# Fitting a nanobody to a bacterial ACT domain

A surface that mixes oily side chains with charged and polar groups poses a chemical problem: a binder gains by covering the oily parts, but must compensate each polar group that it deprives of water. The site considered here, on a bacterial ACT domain-containing protein, was such a surface.

Target sequence: MRDIRVQREIIVRATNEIGSLAKVIRILSDMGLNLLSVVVRTEGSETSIHLITGSQSFVRDALRKADFVVEERDVLIVELPHYPGFLCRVSEALARKEIAIDELYATVAQEGRTGLVVLNCSDNERALQALRRHCH

Starting nanobody: QVKLEESGGGLVQAGGSLRLSCAASGRTSGILAIGWFRQTPGKERELVAAIYRAGGRLHYADSVKGRFTISRDNAKSTVYLQMNSLKPEDTAVYYCAAPKEGAEGEYWGPGTQVTVSS

Predicted starting complex, target first:
């Protein structure tokens, strides 16, 4: 797991309004900017849309100009082929260090690209070091 | 790998004009957008103008519409920002930026200072 790194994640805060995701995706598509992953979470009346992109500053400004509330945070990402023991190794390594996984999601591998695993932990810096040492 | 380098900054009187250049070198064929950002002390960098490869779209912050023009010289791999009718609030460090491929972030130039006196 030597390819684990810190990545800025964009979080779009929206009401639980139907069509919010479609509007966000339309804006990005119209600008021709790449989107590596997207996750939508809805809790009651609140929706958050989490994006991983190589066009961080451009996407942030485009969405703010469209009147979305946009936040950013650091997450951990790993690019790797699918392998079934990965999540078990990650879970066990972090548990040994008493680091919680607060969020985890993954994309699937596609033509010429590996999948992504996105992690947000209770302490991302400690998690980064633990995973680099224990999961080589 | 892409390297970006800005030039053309300096001191200018209000109402004046200045032209910034962003020279791109290296593997530039995959660049999807090039933008100019500016930053004043204590504030976040803000997008001023961008040129997007898709459809040749141009984008401007509302505060600079009608005064600033972004353009590209494909032969020189250079993007320009023509800044007219400059105001003291345009004073900032101006940065050229372009997205990297994948999730690896953005290329940034070192920045060039623009100071508009009244």

Every structure and every effect on binding below is a model's prediction, not a measurement. Numbering is sequential along each chain, rather than by an antibody scheme.

At the start, the binder's Ala33, Phe37, Ala50, Tyr52 and Pro99 surrounded the target's Phe58. Binder Glu106 hydrogen-bonded to target Gln56 and Ser57, and binder Glu44 formed a salt bridge with target Arg64. Each mutant was built on and compared with the incumbent, the best design so far. Substitutions always refer to the binder, and CDR1, CDR2 and CDR3 are its binding loops.

## p.Ile34Gly and p.Glu104Asp

Against the starting design, this pair was predicted to make a poorer binder. In CDR3, Glu104 had only grazed target Arg5 and Gln7, whereas Asp104 formed a salt bridge with Arg5. Position 34 in CDR1 remained marginal to the interface, but binder Ala33 lost target Phe58 while Leu47 gained it. Removing the isoleucine may have loosened the nanobody's own packing.

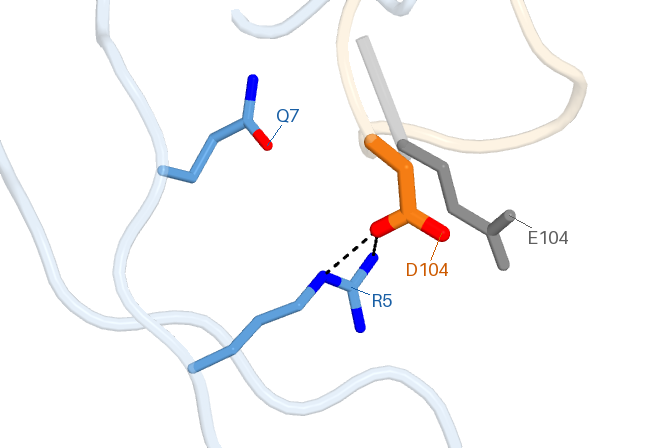
Substitution p.Glu104Asp near target Arg5 and Gln7, with the old side chain gray, the new one orange and target residues blue. In every panel, a dashed line is a polar contact in that particular model; some don't hold up in repeat predictions, and the text doesn't count them.

## p.Gly35Thr and p.Arg57Phe

Next to the incumbent, this mutant was expected to bind far worse. It had no reliable pose, so its contacts could not be read. Gly35 in CDR1 had lain near target Phe58, and Arg57 in CDR2 had hydrogen-bonded to the backbone of target Asp30, which phenylalanine's side chain cannot do.

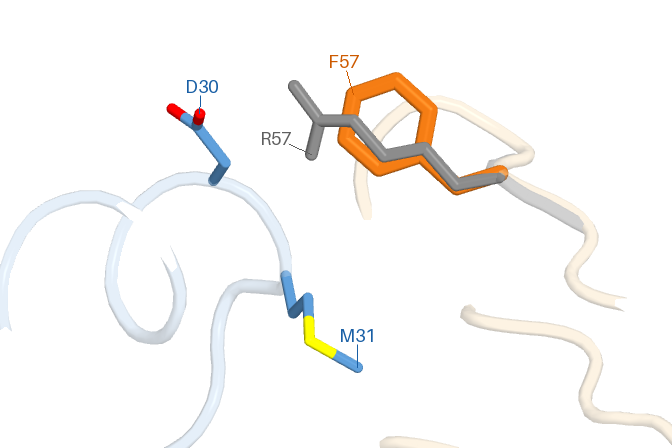
Substitution p.Arg57Phe, laid onto the earlier pose, near target Asp30 and Met31.

## p.Gly102Tyr and p.Glu104Asn

When binding was assessed for this CDR3 mutant, it was predicted to be weaker than the incumbent's. The model could not place it confidently. Gly102 had shared a backbone hydrogen bond with target Gly54, a close approach that tyrosine might obstruct, though Asn104 could also have contributed.

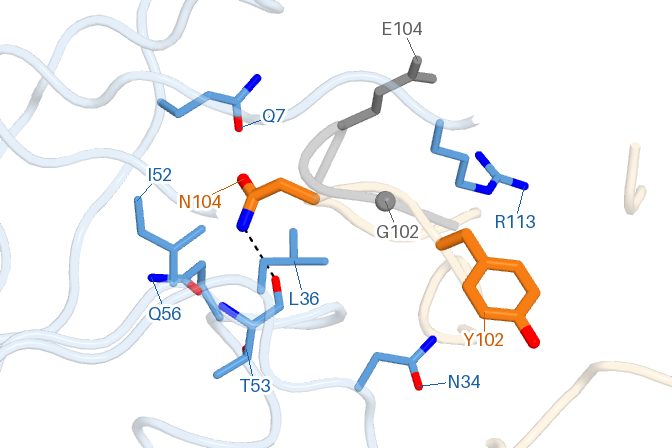
Substitutions p.Glu104Asn and p.Gly102Tyr near target Gln7, Leu36 and Arg113.

## p.Ala33Tyr and p.Pro99Leu

The model suggested that these substitutions left affinity much lower than before. Ala33 in CDR1 and Pro99 in CDR3 had both rested against target Phe58. Enlarging them together may have crowded that ring, but no dependable pose emerged to show it.

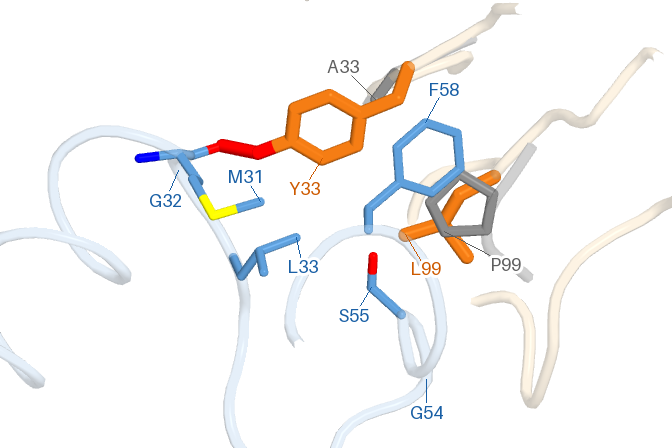
Substitutions p.Pro99Leu and p.Ala33Tyr around target Leu33, Ser55 and Phe58.

## p.Ala103Glu and p.Glu106Phe

These CDR3 changes were predicted to leave a far poorer binder, with no settled pose. Ala103 had hydrogen-bonded through its backbone to target Gln7. Glu106 had bonded to the backbone of target Gln56 and Ser57, at the start of a helix. Exposed backbone NH groups there suit a carboxylate, and phenylalanine offers them no comparable acceptor.

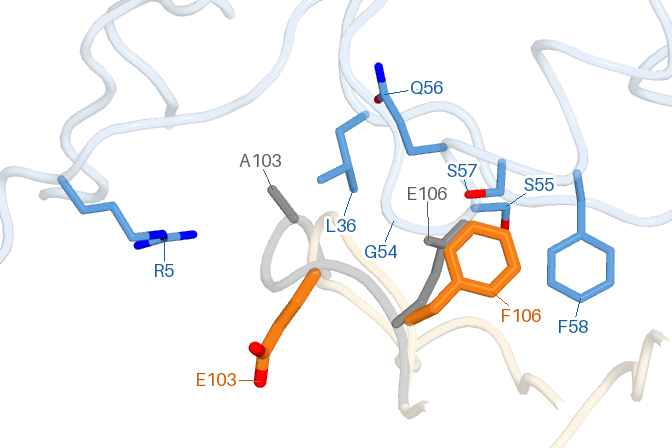
Substitutions p.Glu106Phe and p.Ala103Glu, laid onto the earlier pose, near target Arg5, Gln56 and Ser57.

## p.Leu32Ile and p.Glu104Leu

Next to the incumbent, this mutant bound better in the prediction. Leu32 in CDR1 had only skirted the target, while Ile32 packed against target Leu33. Leu104 replaced glutamate's glancing polar contacts with packing on target Leu36 and Ile77. Binder Ala54 also reached target Met31, though Ala50 left Phe58. Added hydrophobic burial plausibly explained the gain, and both substitutions were carried forward.

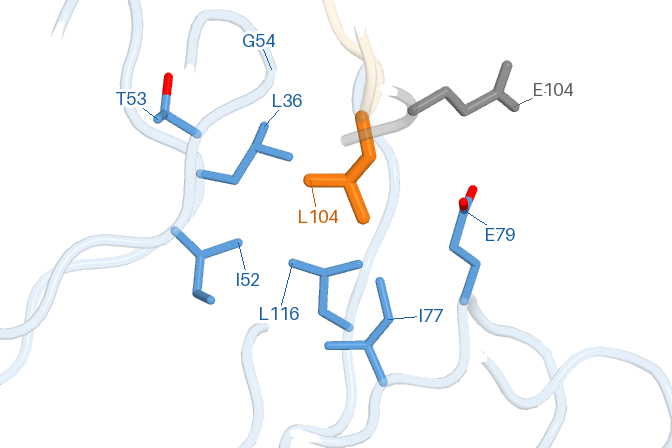
Substitution p.Glu104Leu near target Leu36 and Ile77.

## p.Arg57Tyr and p.Gly102His

This mutant was computed to bind less strongly than the new incumbent. Arg57 had packed on target Asp30, whereas Tyr57 lay against Met31. His102, like the glycine, only brushed target Arg113. Losing a positive charge beside Asp30 may have been costly if nothing polar took over that contact.

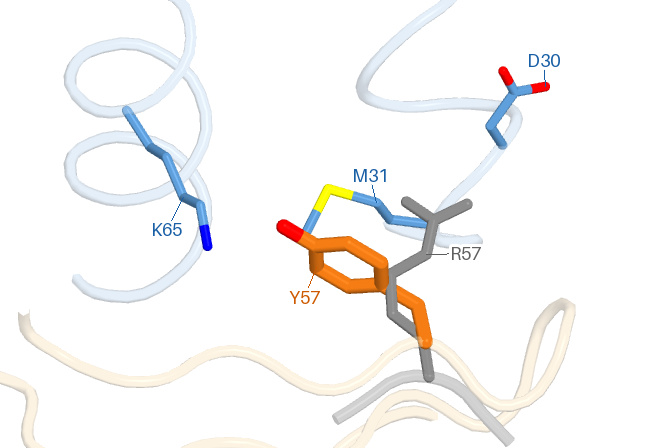
Substitution p.Arg57Tyr near target Asp30, Met31 and Lys65.

## p.Ile32Gln and p.His59Gln

The model suggested that this pair left affinity about where it was, and the incumbent stayed. In CDR2, Gln59 packed on target Lys65 as histidine had. Gln32 gave up target Leu33 and merely grazed Gly32, hinting that Ile32's packing was dispensable, unless Gln59 compensated.

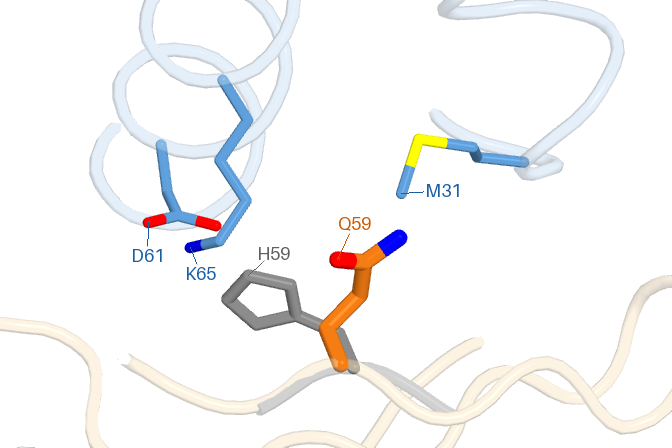
Substitution p.His59Gln near target Met31, Asp61 and Lys65.

## p.Gly35Tyr and p.Arg57Tyr

Against the incumbent, this combination was predicted to give a much poorer binder, and its placement was uncertain. Tyr57 had been compatible with a defined pose alongside His102, so suspicion fell on Tyr35. The space between Gly35 and target Phe58 may have been too small for a side chain.

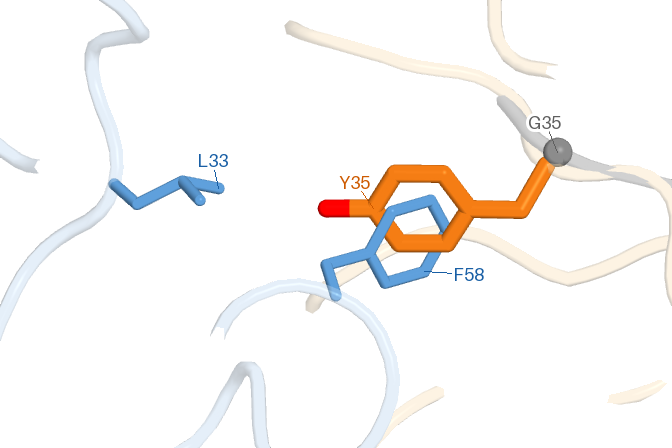
Substitution p.Gly35Tyr, laid onto the earlier pose, near target Leu33 and Phe58.

## p.Ala97Asp and p.Glu106Arg

This CDR3 mutant was expected to bind far worse than the incumbent. No trustworthy pose was found, but both changes were chemically suspect. Asp97 put a charge where alanine had packed on target Phe58, and Arg106 offered hydrogen-bond donors to a helix end that presumably needed acceptors.

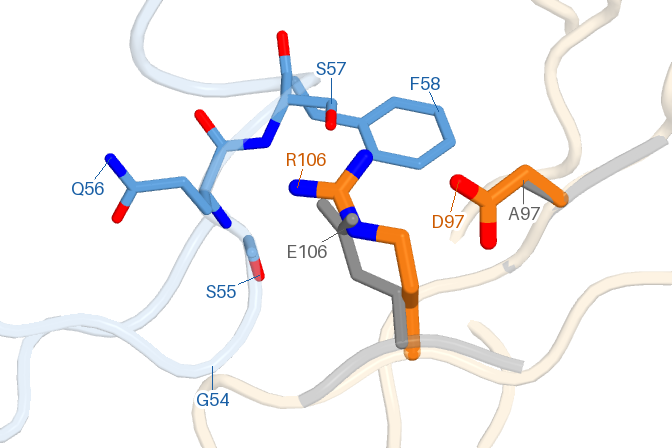
Substitutions p.Glu106Arg and p.Ala97Asp, laid onto the earlier pose, near target Gln56, Ser57 and Phe58.

## p.Pro99Leu and p.Lys100Ser

Predicted binding for this mutant was weaker than the incumbent's. Leu99 kept proline's packing on target Ser55 and Phe58, Ser100 lost only a faint touch on Gly54, and binder Glu106 and Trp108 gained contacts. The contacts did not explain the decline; proline may have helped by stiffening CDR3.

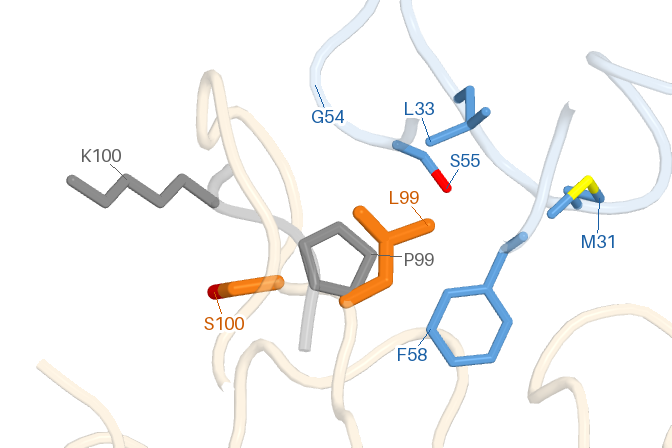
Substitutions p.Pro99Leu and p.Lys100Ser near target Gly54, Ser55 and Phe58.

## p.Ile32Phe and p.Ala103Leu

The model put affinity lower than before with these substitutions. Phe32 packed on target Gly32 as well as Leu33, while Leu103 stayed as peripheral as alanine. Binder Leu104 and Trp108 gained contacts, but Ala33 lost target Phe58, perhaps because the larger neighbour shifted CDR1.

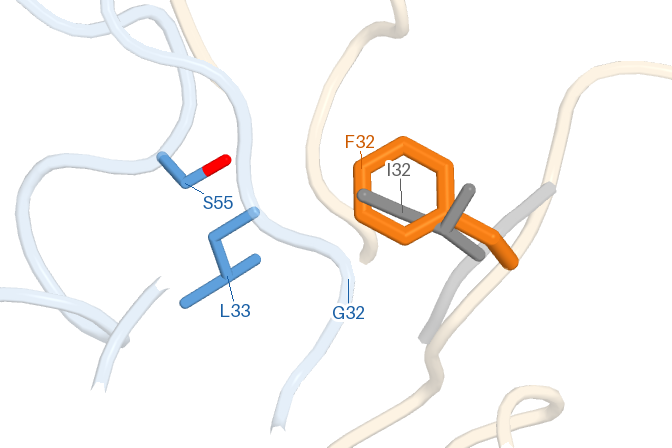
Substitution p.Ile32Phe near target Gly32, Leu33 and Ser55.

## p.Arg57Trp and p.Ala103Gly

This pair was predicted to leave a far poorer binder, without a credible pose. Trp57 replaced the arginine beside target Asp30 with a bulky ring. Ala103 had scarcely met target Leu36 and Gly54, but glycine could have made CDR3 too flexible.

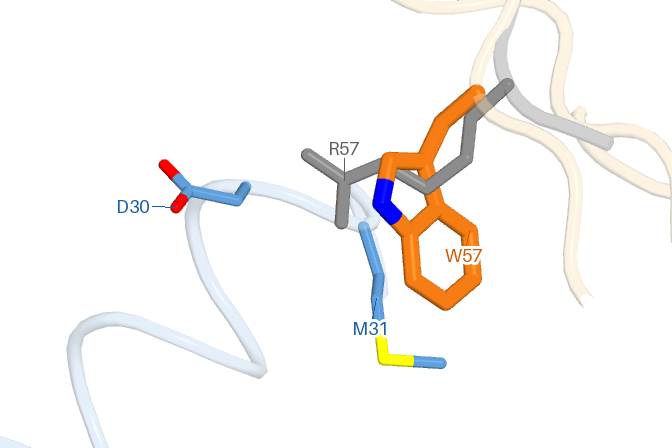
Substitution p.Arg57Trp near target Asp30 and Met31.

## p.Arg57Gln and p.Lys100Ala

Next to the incumbent, this mutant was modelled as binding better. Gln57 hydrogen-bonded to the backbone of target Asp30, where arginine had by then only packed, suggesting that a polar partner mattered more than charge. Ala100 made no lasting target contact. Binder Glu106 extended its backbone bonding to target Phe58, and Leu104 traded packing on Leu36 for a backbone hydrogen bond to Gln7. Neither substitution could be credited alone, and both were kept.

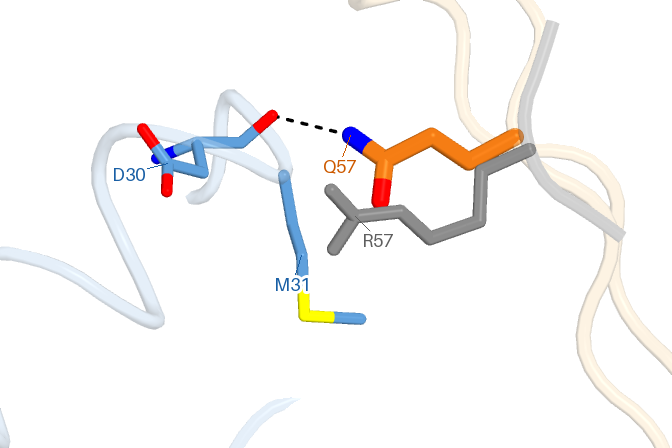
Substitution p.Arg57Gln near target Asp30 and Met31.

## p.Tyr52Val and p.Pro99Leu

This mutant was computed to bind much less strongly than the updated incumbent, and could not be placed reliably. Tyr52 in CDR2 had spanned target Met31, Leu33 and Phe58, a patch probably too broad for valine. Leu99 had earlier retained a pose alongside Ser100, which implicated the missing tyrosine.

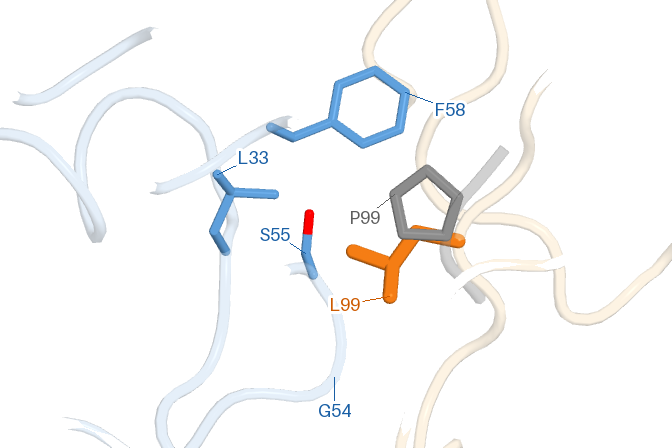
Substitution p.Pro99Leu near target Leu33, Ser55 and Phe58.

## p.Tyr52Pro and p.Glu106Leu

The model suggested that these changes left affinity far lower, with the pose unresolved. Proline removed the ring covering target Met31, Leu33 and Phe58, and leucine removed the carboxylate bonded to the backbone from Gln56 to Phe58. Either loss might have sufficed.

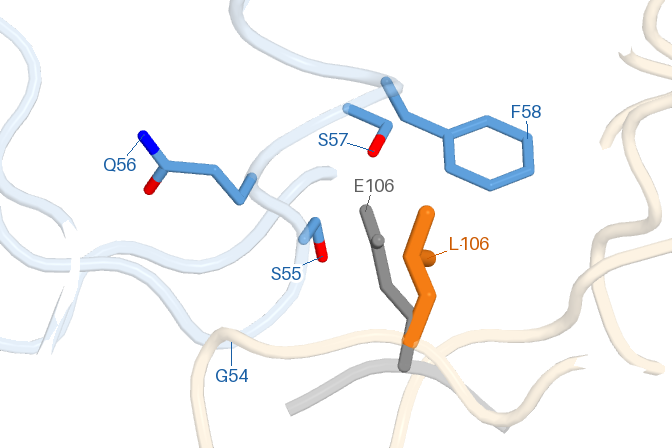
Substitution p.Glu106Leu, laid onto the earlier pose, near target Gln56, Ser57 and Phe58.

## p.Gly102Arg and p.Glu106Asp

Against the incumbent, this pair was predicted to make a much poorer binder. Asp106 retained the hydrogen bonds to target Ser57 but lost those to the backbone of Gln56 and Phe58, suggesting that reach mattered as well as charge. Arg102 found no steady partner, and binder Leu104 lost its bond to target Gln7, so the shorter acid was not the only suspect.

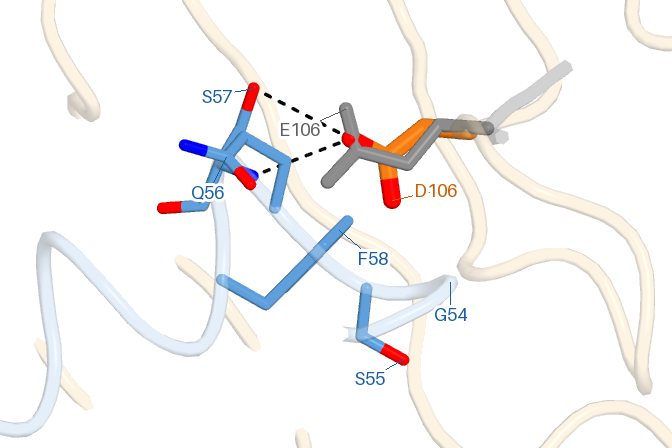
Substitution p.Glu106Asp near target Gln56, Ser57 and Phe58.

## p.Tyr52Asn and p.Pro99Asp

This mutant was expected to bind far worse than the incumbent. Asn52 kept none of tyrosine's contacts, and binder Ile32, Ala33 and Ala54 lost their hydrophobic partners. Asp99 gained a hydrogen bond to target Ser55 but set a charge against Phe58. New polar contacts, including a salt bridge from binder Asp62 to target Lys65, apparently could not repay the lost burial.

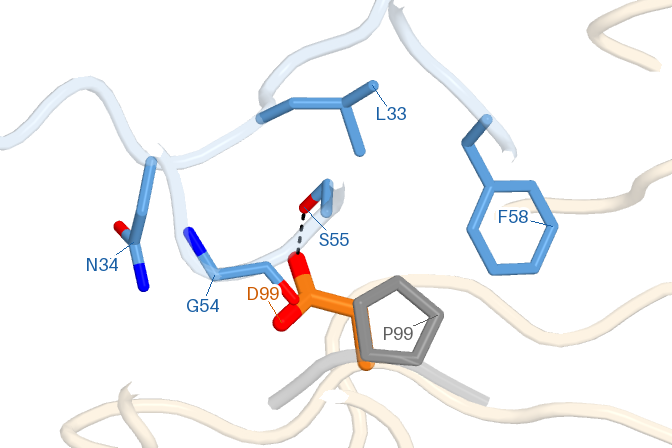
Substitution p.Pro99Asp near target Leu33, Ser55 and Phe58.

## The final design and what the target wants

The best design carried p.Leu32Ile, p.Arg57Gln, p.Lys100Ala and p.Glu104Leu. It was predicted to bind far better than the start, with moderate confidence in its interface.

Final nanobody: QVKLEESGGGLVQAGGSLRLSCAASGRTSGIIAIGWFRQTPGKERELVAAIYRAGGQLHYADSVKGRFTISRDNAKSTVYLQMNSLKPEDTAVYYCAAPAEGALGEYWGPGTQVTVSS

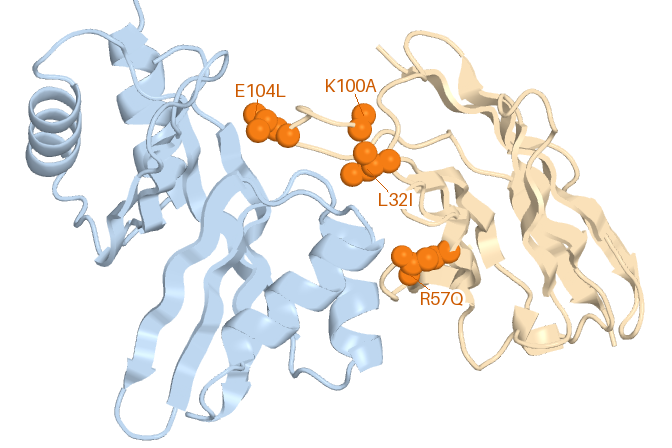
The final complex, with the target pale blue, the binder pale orange and side chains that differ from the start as orange spheres.

Because substitutions came in pairs, the preferences of single positions remained inferences. The predictions favored a snug hydrophobic enclosure for target Phe58: small residues at binder positions 33, 35 and 97, proline at 99, framework Phe37 and Leu47 alongside, and Tyr52 stretching across to target Met31 and Leu33. They also favored glutamate at binder position 106, with the charge and length to cap the target helix beginning at Gln56.

At the edges, they favored leucine at binder position 104, near target Ile77, and a flexible hydrogen-bond donor such as glutamine at 57, facing the backbone of target Asp30. Binder positions 32 and 59 appeared to tolerate glutamine. They disfavored aromatic rings at binder position 57, bulk at 102, crowding or charge around target Phe58, and giving up hydrophobic coverage for a new salt bridge.